# Side-chain changes in a minibinder for methylmalonyl-CoA mutase

The target is the large subunit of a bacterial methylmalonyl-CoA mutase, possibly just one domain of it.

Target sequence: MERALAELRAAAQEGRNVMPASIACAKAGVTTGEWAQVLREVYGEYRAPTGLAEAHAALPEDVFEPVRRRVEEASRILRRRLKILVGKPGLDGHSNGAEQIAVAARDSSMEVVYEGIRLSPARIANTALEEGVHLVGLSILSGSHLPLVREVLERMRALGIGDVPVVVGGIVPPQDAERLRAMGVAAVYTPKDYRIHEIMSELVDIVLAAHARAA

Starting minibinder: SDLEELLEAFYEDAREIVDYMIEEDGYTPEWVRERASYVAYEILMDNGYDVSEYFTPIYLPYLDVDWDSMDEETRELVAMAYAIVYNRAQQAEQ

This is the structural model for those sequences.
Amino acid sequence: MERALAELRAAAQEGRNVMPASIACAKAGVTTGEWAQVLREVYGEYRAPTGLAEAHAALPEDVFEPVRRRVEEASRILRRRLKILVGKPGLDGHSNGAEQIAVAARDSSMEVVYEGIRLSPARIANTALEEGVHLVGLSILSGSHLPLVREVLERMRALGIGDVPVVVGGIVPPQDAERLRAMGVAAVYTPKDYRIHEIMSELVDIVLAAHARAA
Amino acid sequence: SDLEELLEAFYEDAREIVDYMIEEDGYTPEWVRERASYVAYEILMDNGYDVSEYFTPIYLPYLDVDWDSMDEETRELVAMAYAIVYNRAQQAEQ
């Protein structure tokens, strides 16, 4: 037990693969708590990069208030509450940023339809129609999701809601972002877009632009 | 054992996600390591551990983590997922 924990600590400190030492710990009867304690001592608990954590702590409690005012004004223009659909197409179970977007949109006074993960393109398009959404936000992990986004767009056009903007977010390579825009995606957000309240403000802009075109 | 089963499940997910981000999406290993809480959150939620009440979005992909409000079992799971992601990213730096 002590020898296995010492090797685990050494592997972690040296940046080596900890799995061999971790399996040795498990075979020596080390608990999850004992294992986690060693690695917490080496890696620490999560810390935001220097400056971001301090900037966040210094932010007004309500960083979403300017966005809420914009959403409320947009909702008056739209004659109903700004409503978005957040969805993750495909068969994998990764939810990456979709839940964060749904919470932030809700905190911005948007009405949010969030049906979770593993949604078919047909389900997404039908829900967008049935709920009368002003925008569809899709969360994807990789380029393997590009055909699913294309199918969502095609089904929305077939249902007569092709004028509803679609945005895409997640872990999206730059070349795939260009392909998505070429398909008709209104905006693409990646993990390096780090100000979620600014993303919310951009969604308002996209919705209002689409509304103005339809008027 | 519980430890071995959790290690294998979490490490497999971490390797898949971290390796994809670095190899296909062009993120640096350092960028991924500094944001290990984001990847750890995804792994935990994907494996059926609803930890959403302890993670507060700040900026994508940064999450603030409320360690102090977790019970011991939850804190151990979060620490495990974080450590595995952190270690996988460190390996990629070398």

All structures and binding effects here are computed predictions, and experiments could tell a different story.

## Met80→Asp

Met80→Asp, in the binder's fourth helix, ranks worse than the starting design, which remains the template. Methionine rests against the target's Thr32 and Trp35, whereas the mutant cannot be placed on the target with confidence. A short, charged side chain probably suits the greasy tryptophan surface poorly.

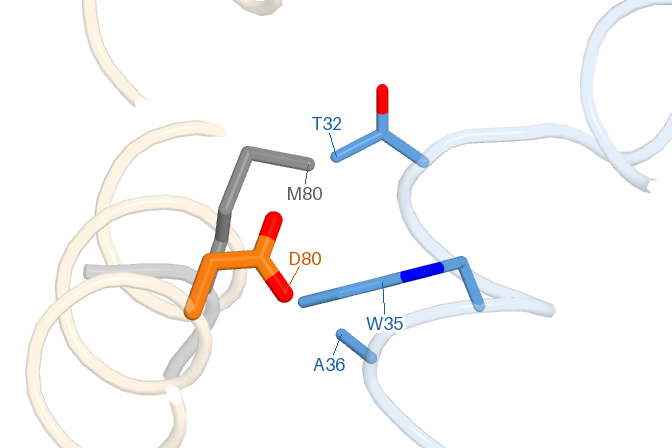
Met80→Asp overlaid on the template's pose, with the old side chain in gray, the new one in orange and target residues Thr32, Trp35 and Ala36 in blue. These views use one predicted model apiece and draw its polar contacts as dashes; the discussion ignores those that don't recur across predictions.

## Tyr59→Asp

In the binder's first strand, Tyr59→Asp is predicted to impair binding. The tyrosine lies against the target's Leu52 and Tyr194. No reliable pose emerges with aspartate, so the loss of a broad aromatic surface is only a likely explanation.

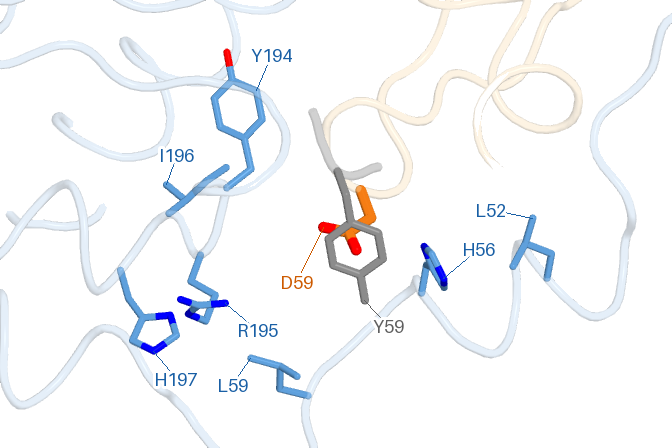
Tyr59→Asp among target residues including Leu52, His56 and Tyr194.

## Leu60→Ile

The binder loop mutant Leu60→Ile ranks worse. Leucine only grazes the target's Gln100 and Ile101, and the mutant's placement is uncertain. Isoleucine branches closer to the backbone, which might strain the loop, but the contacts do not settle it.

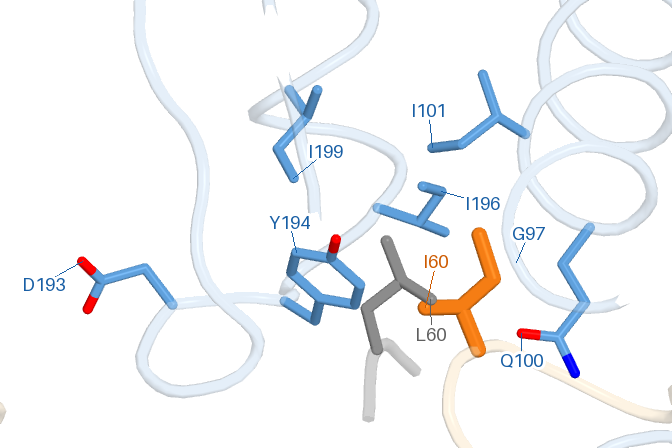
Leu60→Ile with the target's Gln100, Ile101, Tyr194 and Ile196.

## Pro61→Gly

Pro61→Gly, in the same loop, ranks better and becomes the template. Proline touches the target's Pro191, while glycine makes no lasting contact. The binder shifts, so that its Tyr11 hydrogen-bonds to target Asn17 and its Gln91 meets target Arg16, although its Gln94 loses a hydrogen bond to the backbone of target Glu14. A more flexible loop may let the whole binder settle more comfortably.

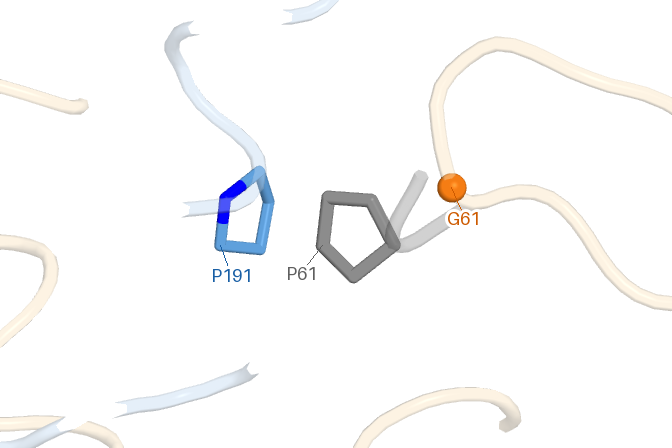
Pro61→Gly beside the target's Pro191.

## Asp25→Ala

Asp25→Ala, in the binder's first helix, is predicted to improve binding and is carried forward alongside Gly61. Aspartate hydrogen-bonds to target Thr190 and leans on target Lys192; alanine merely brushes the target's Ile171 and Pro173.

The pose moves again. Binder Tyr20 and Trp31 gain contacts with target Ile171 and Pro191, respectively, and binder Arg35 forms a salt bridge with target Asp193. These gains seem to outweigh both the aspartate's interactions and some lost contacts with target Tyr46.

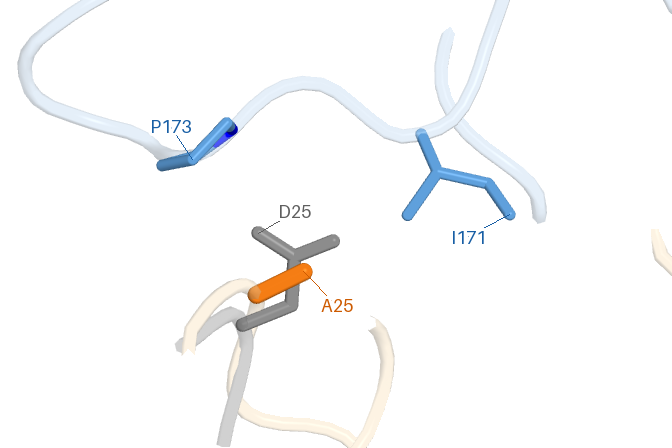
Asp25→Ala near target Ile171 and Pro173, with the old binder overlaid on the new pose.

## Glu76→Ser

Glu76→Ser, in the binder's fourth helix, ranks worse than this updated template. The side chain's contact moves from target Gly33 to neighboring Thr32. Among other rearrangements, the binder's Arg35 loses its salt bridge, which may matter more than the local swap.

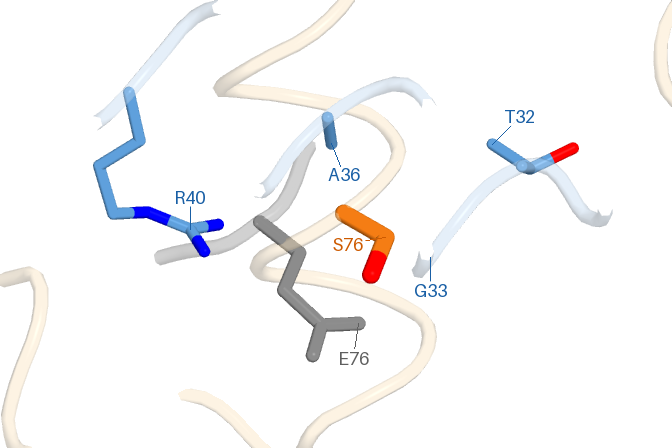
Glu76→Ser with target residues Thr32, Gly33, Ala36 and Arg40.

## Asn87→Ser

Farther along that helix, Asn87→Ser is predicted to impair binding. Asparagine hydrogen-bonds to the target's Tyr43 and to the backbone of its Arg16 and Val18. Serine keeps the Tyr43 bond and the local packing but loses the backbone bonds, probably because it cannot reproduce the amide's reach and geometry.

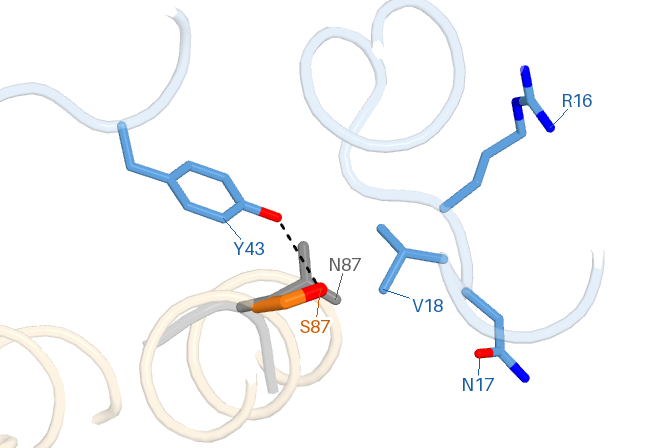
Asn87→Ser beside the target's Arg16, Asn17, Val18 and Tyr43.

## Ile17→Leu

The binder ranks worse with Ile17→Leu in its first helix. Isoleucine lightly touches the target's His94, Leu141 and Ile171, and leucine sits more firmly on Leu141. That local gain may be offset elsewhere, as the binder loses its Arg35 salt bridge and the contact between its Tyr27 and target Pro191.

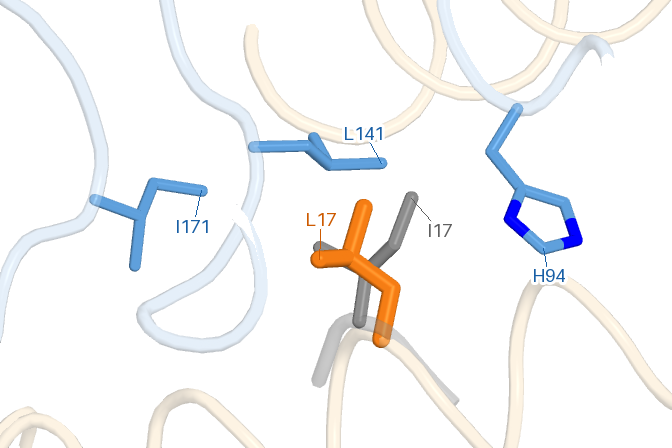
Ile17→Leu with target residues His94, Leu141 and Ile171.

## Tyr59→Asp alongside Ala25 and Gly61

Made in the current template, Tyr59→Asp again ranks worse. Here the binder's tyrosine spans the target's Leu52, Asp193, Tyr194 and Arg195, while aspartate retains only Arg195. This supports the idea that the site needs a large ring, even with a positively charged neighbor available.

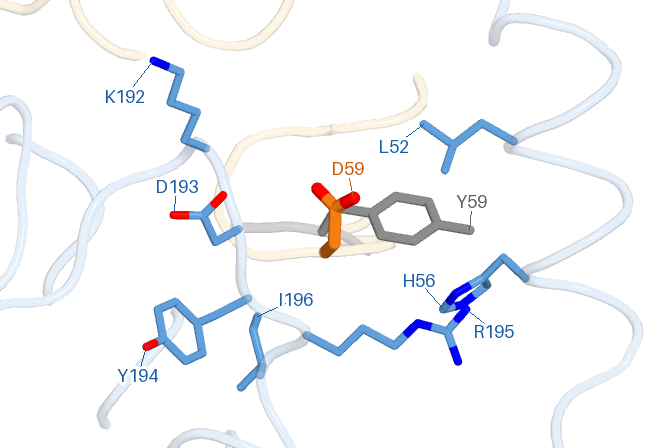
Tyr59→Asp with the target's Leu52, Asp193, Tyr194 and Arg195.

## Tyr38→Leu

Tyr38→Leu, in the binder's third helix, is predicted to impair binding. Tyrosine covers the target's Ile171 and Pro191, but leucine reaches only Pro191, and the binder's Arg35 salt bridge disappears too. Despite new contacts elsewhere, a smaller hydrophobic side chain appears insufficient for this patch.

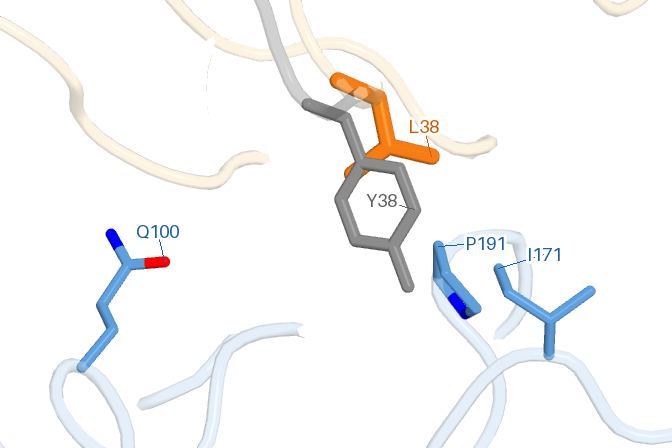
Tyr38→Leu near target residues Gln100, Ile171 and Pro191.

## Glu76→Arg

Reversing a charge in the binder's fourth helix with Glu76→Arg gives a mutant that ranks worse. Both side chains touch target Gly33, so contacts do not explain the difference. Since serine also fares worse here, the negative charge may be useful.

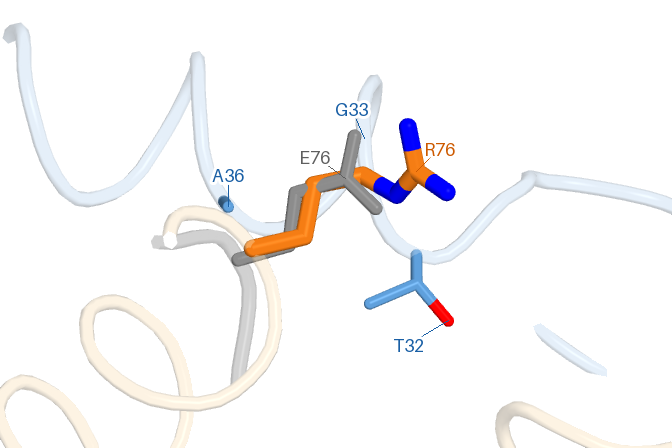
Glu76→Arg beside the target's Thr32, Gly33 and Ala36.

## Asp64→Glu

Asp64→Glu, in the binder's second strand, ranks better and joins Ala25 and Gly61 in the template. Either acid only skims target His56. Elsewhere, binder Tyr59 gains a hydrogen bond to the backbone of target Leu52, while binder Asp46 loses one to the backbone of target Ser95. The benefit may be indirect, and this exchange does not clearly account for it.

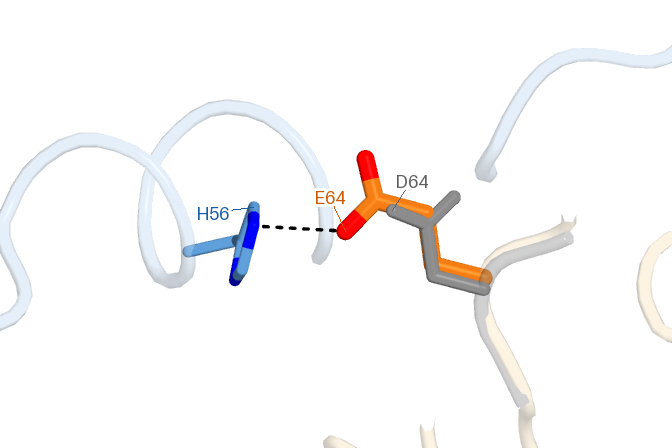
Asp64→Glu next to the target's His56.

## Glu34→Tyr

In the binder's second helix, Glu34→Tyr ranks far worse. Glutamate sits at the fringe of the target's Arg47 and Pro49, and tyrosine settles onto Pro49. However, binder Glu8 and Ile17 lose contact with target Ile23 and Leu141, respectively, and binder Tyr27 loses its hydrogen bond to the backbone of target Pro191. Accommodating the ring may disturb the wider fit.

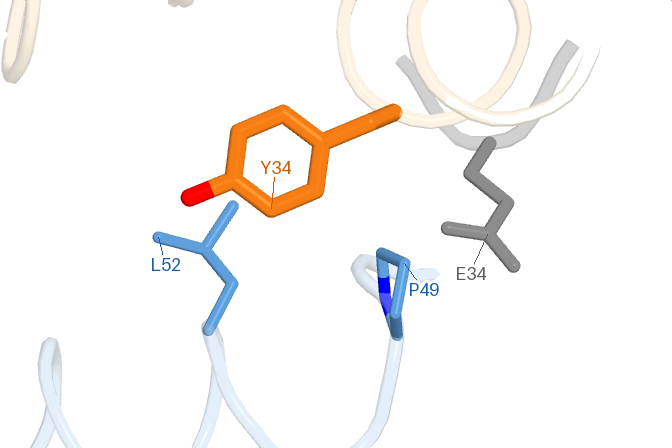
Glu34→Tyr with target residues Pro49 and Leu52.

## Tyr27→Thr

The binder loop mutation Tyr27→Thr is predicted to impair binding severely. Tyrosine both lies against target Pro191 and hydrogen-bonds to its backbone, whereas threonine finds no stable partner. Binder Trp31 and Tyr38 also lose contact with target Lys192 and Pro191, respectively. Threonine still has a hydroxyl, but apparently lacks the reach to support this aromatic cluster.

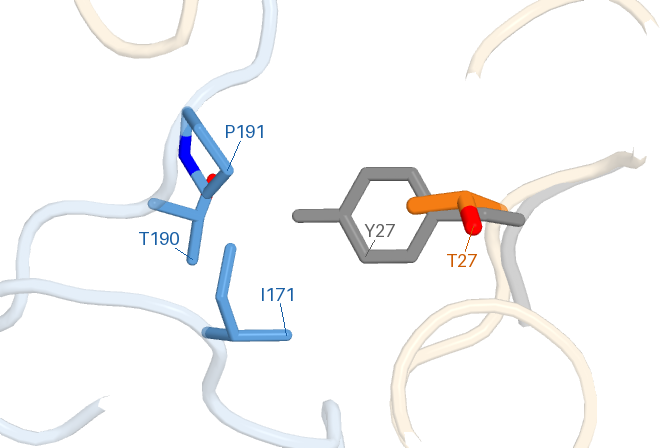
Tyr27→Thr near the target's Ile171, Thr190 and Pro191.

## Trp67→Asp

Trp67→Asp, in another binder loop, ranks far worse. Tryptophan rests on target Tyr46. Aspartate keeps that contact and adds a hydrogen bond, but brings its negative charge close to target Glu45. Repulsion and the smaller surface probably outweigh the new bond, and the binder's Tyr11 and Tyr27 lose hydrogen bonds as well.

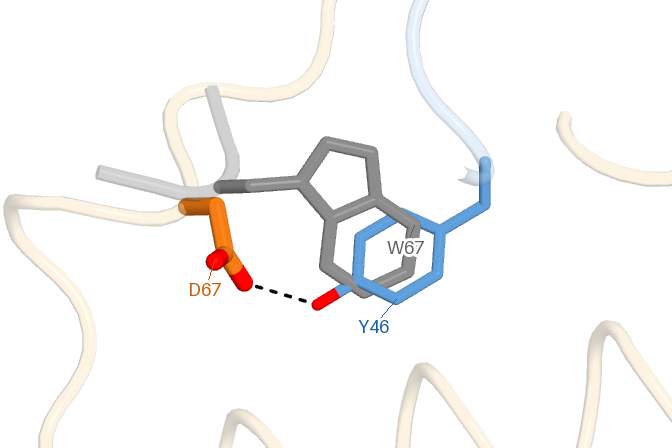
Trp67→Asp beside target Tyr46, with the old binder overlaid on the new pose.

## Asn87→Tyr

With Asn87→Tyr in its fourth helix, the binder ranks far worse. Tyrosine contacts the target's Val18 and Tyr43 and hydrogen-bonds to its Asn17, but gives up asparagine's bonds to Tyr43 and the Arg16 and Val18 backbone. The binder's first helix also loses contacts with target Ile23 and Asn17. As with serine, the missing amide looks important, and the extra bulk may add to the cost.

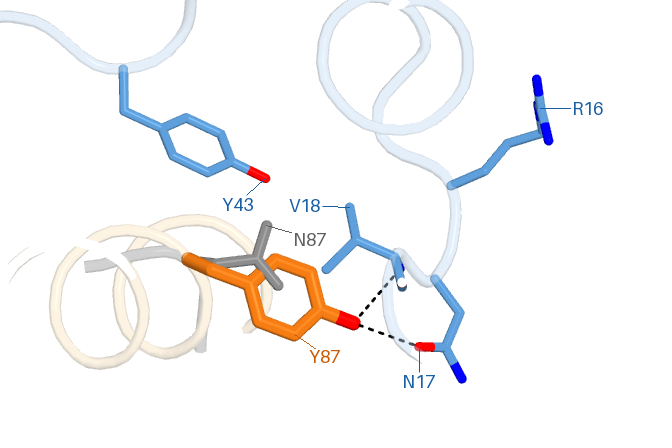
Asn87→Tyr among target residues Arg16, Asn17, Val18 and Tyr43.

## Asp25→Ala, Pro61→Gly and Asp64→Glu together

The best design carries these three mutations. It ranks far better than the start, and its interface is predicted with confidence.

Its sequence: SDLEELLEAFYEDAREIVDYMIEEAGYTPEWVRERASYVAYEILMDNGYDVSEYFTPIYLGYLEVDWDSMDEETRELVAMAYAIVYNRAQQAEQ

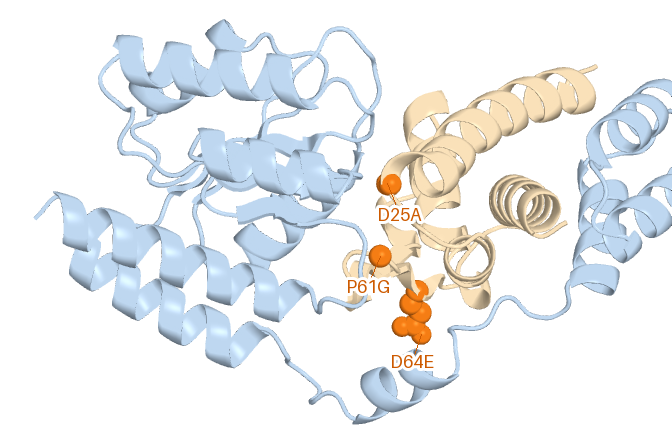
The whole complex, with the target in pale blue, the binder in pale orange and side chains that differ from the start as orange spheres.

## What this target wants from a binder

The predictions favor broad aromatic coverage. The binder's Tyr20, Tyr27, Trp31 and Tyr38 gather around target Ile171 and Pro191, its Tyr59 spans target Leu52 and Tyr194, and its Trp67 covers target Tyr46. Smaller replacements rank worse at each of these positions tested.

On the binder's fourth helix, they favor hydrophobic Met80 against target Trp35, an acidic residue at 76, and asparagine at 87 to bond with the backbone of target Arg16 and Val18. The salt bridge from binder Arg35 to target Asp193 also looks worth keeping, though no mutant isolates it.

Small residues are preferred at binder positions 25 and 61, leucine at 60 and glutamate at 64. In the best design's model, binder Leu60 nestles among target residues including Tyr189, Ile196 and Ile199, while the backbones of binder Leu60 and Gly61 pair with those of target Tyr194 and Lys192.

The predictions argue against aspartate in place of hydrophobic anchors, especially near target Glu45, and against bulky rings at binder positions 34 and 87. A new local contact is worth judging by what it does to the rest of the interface.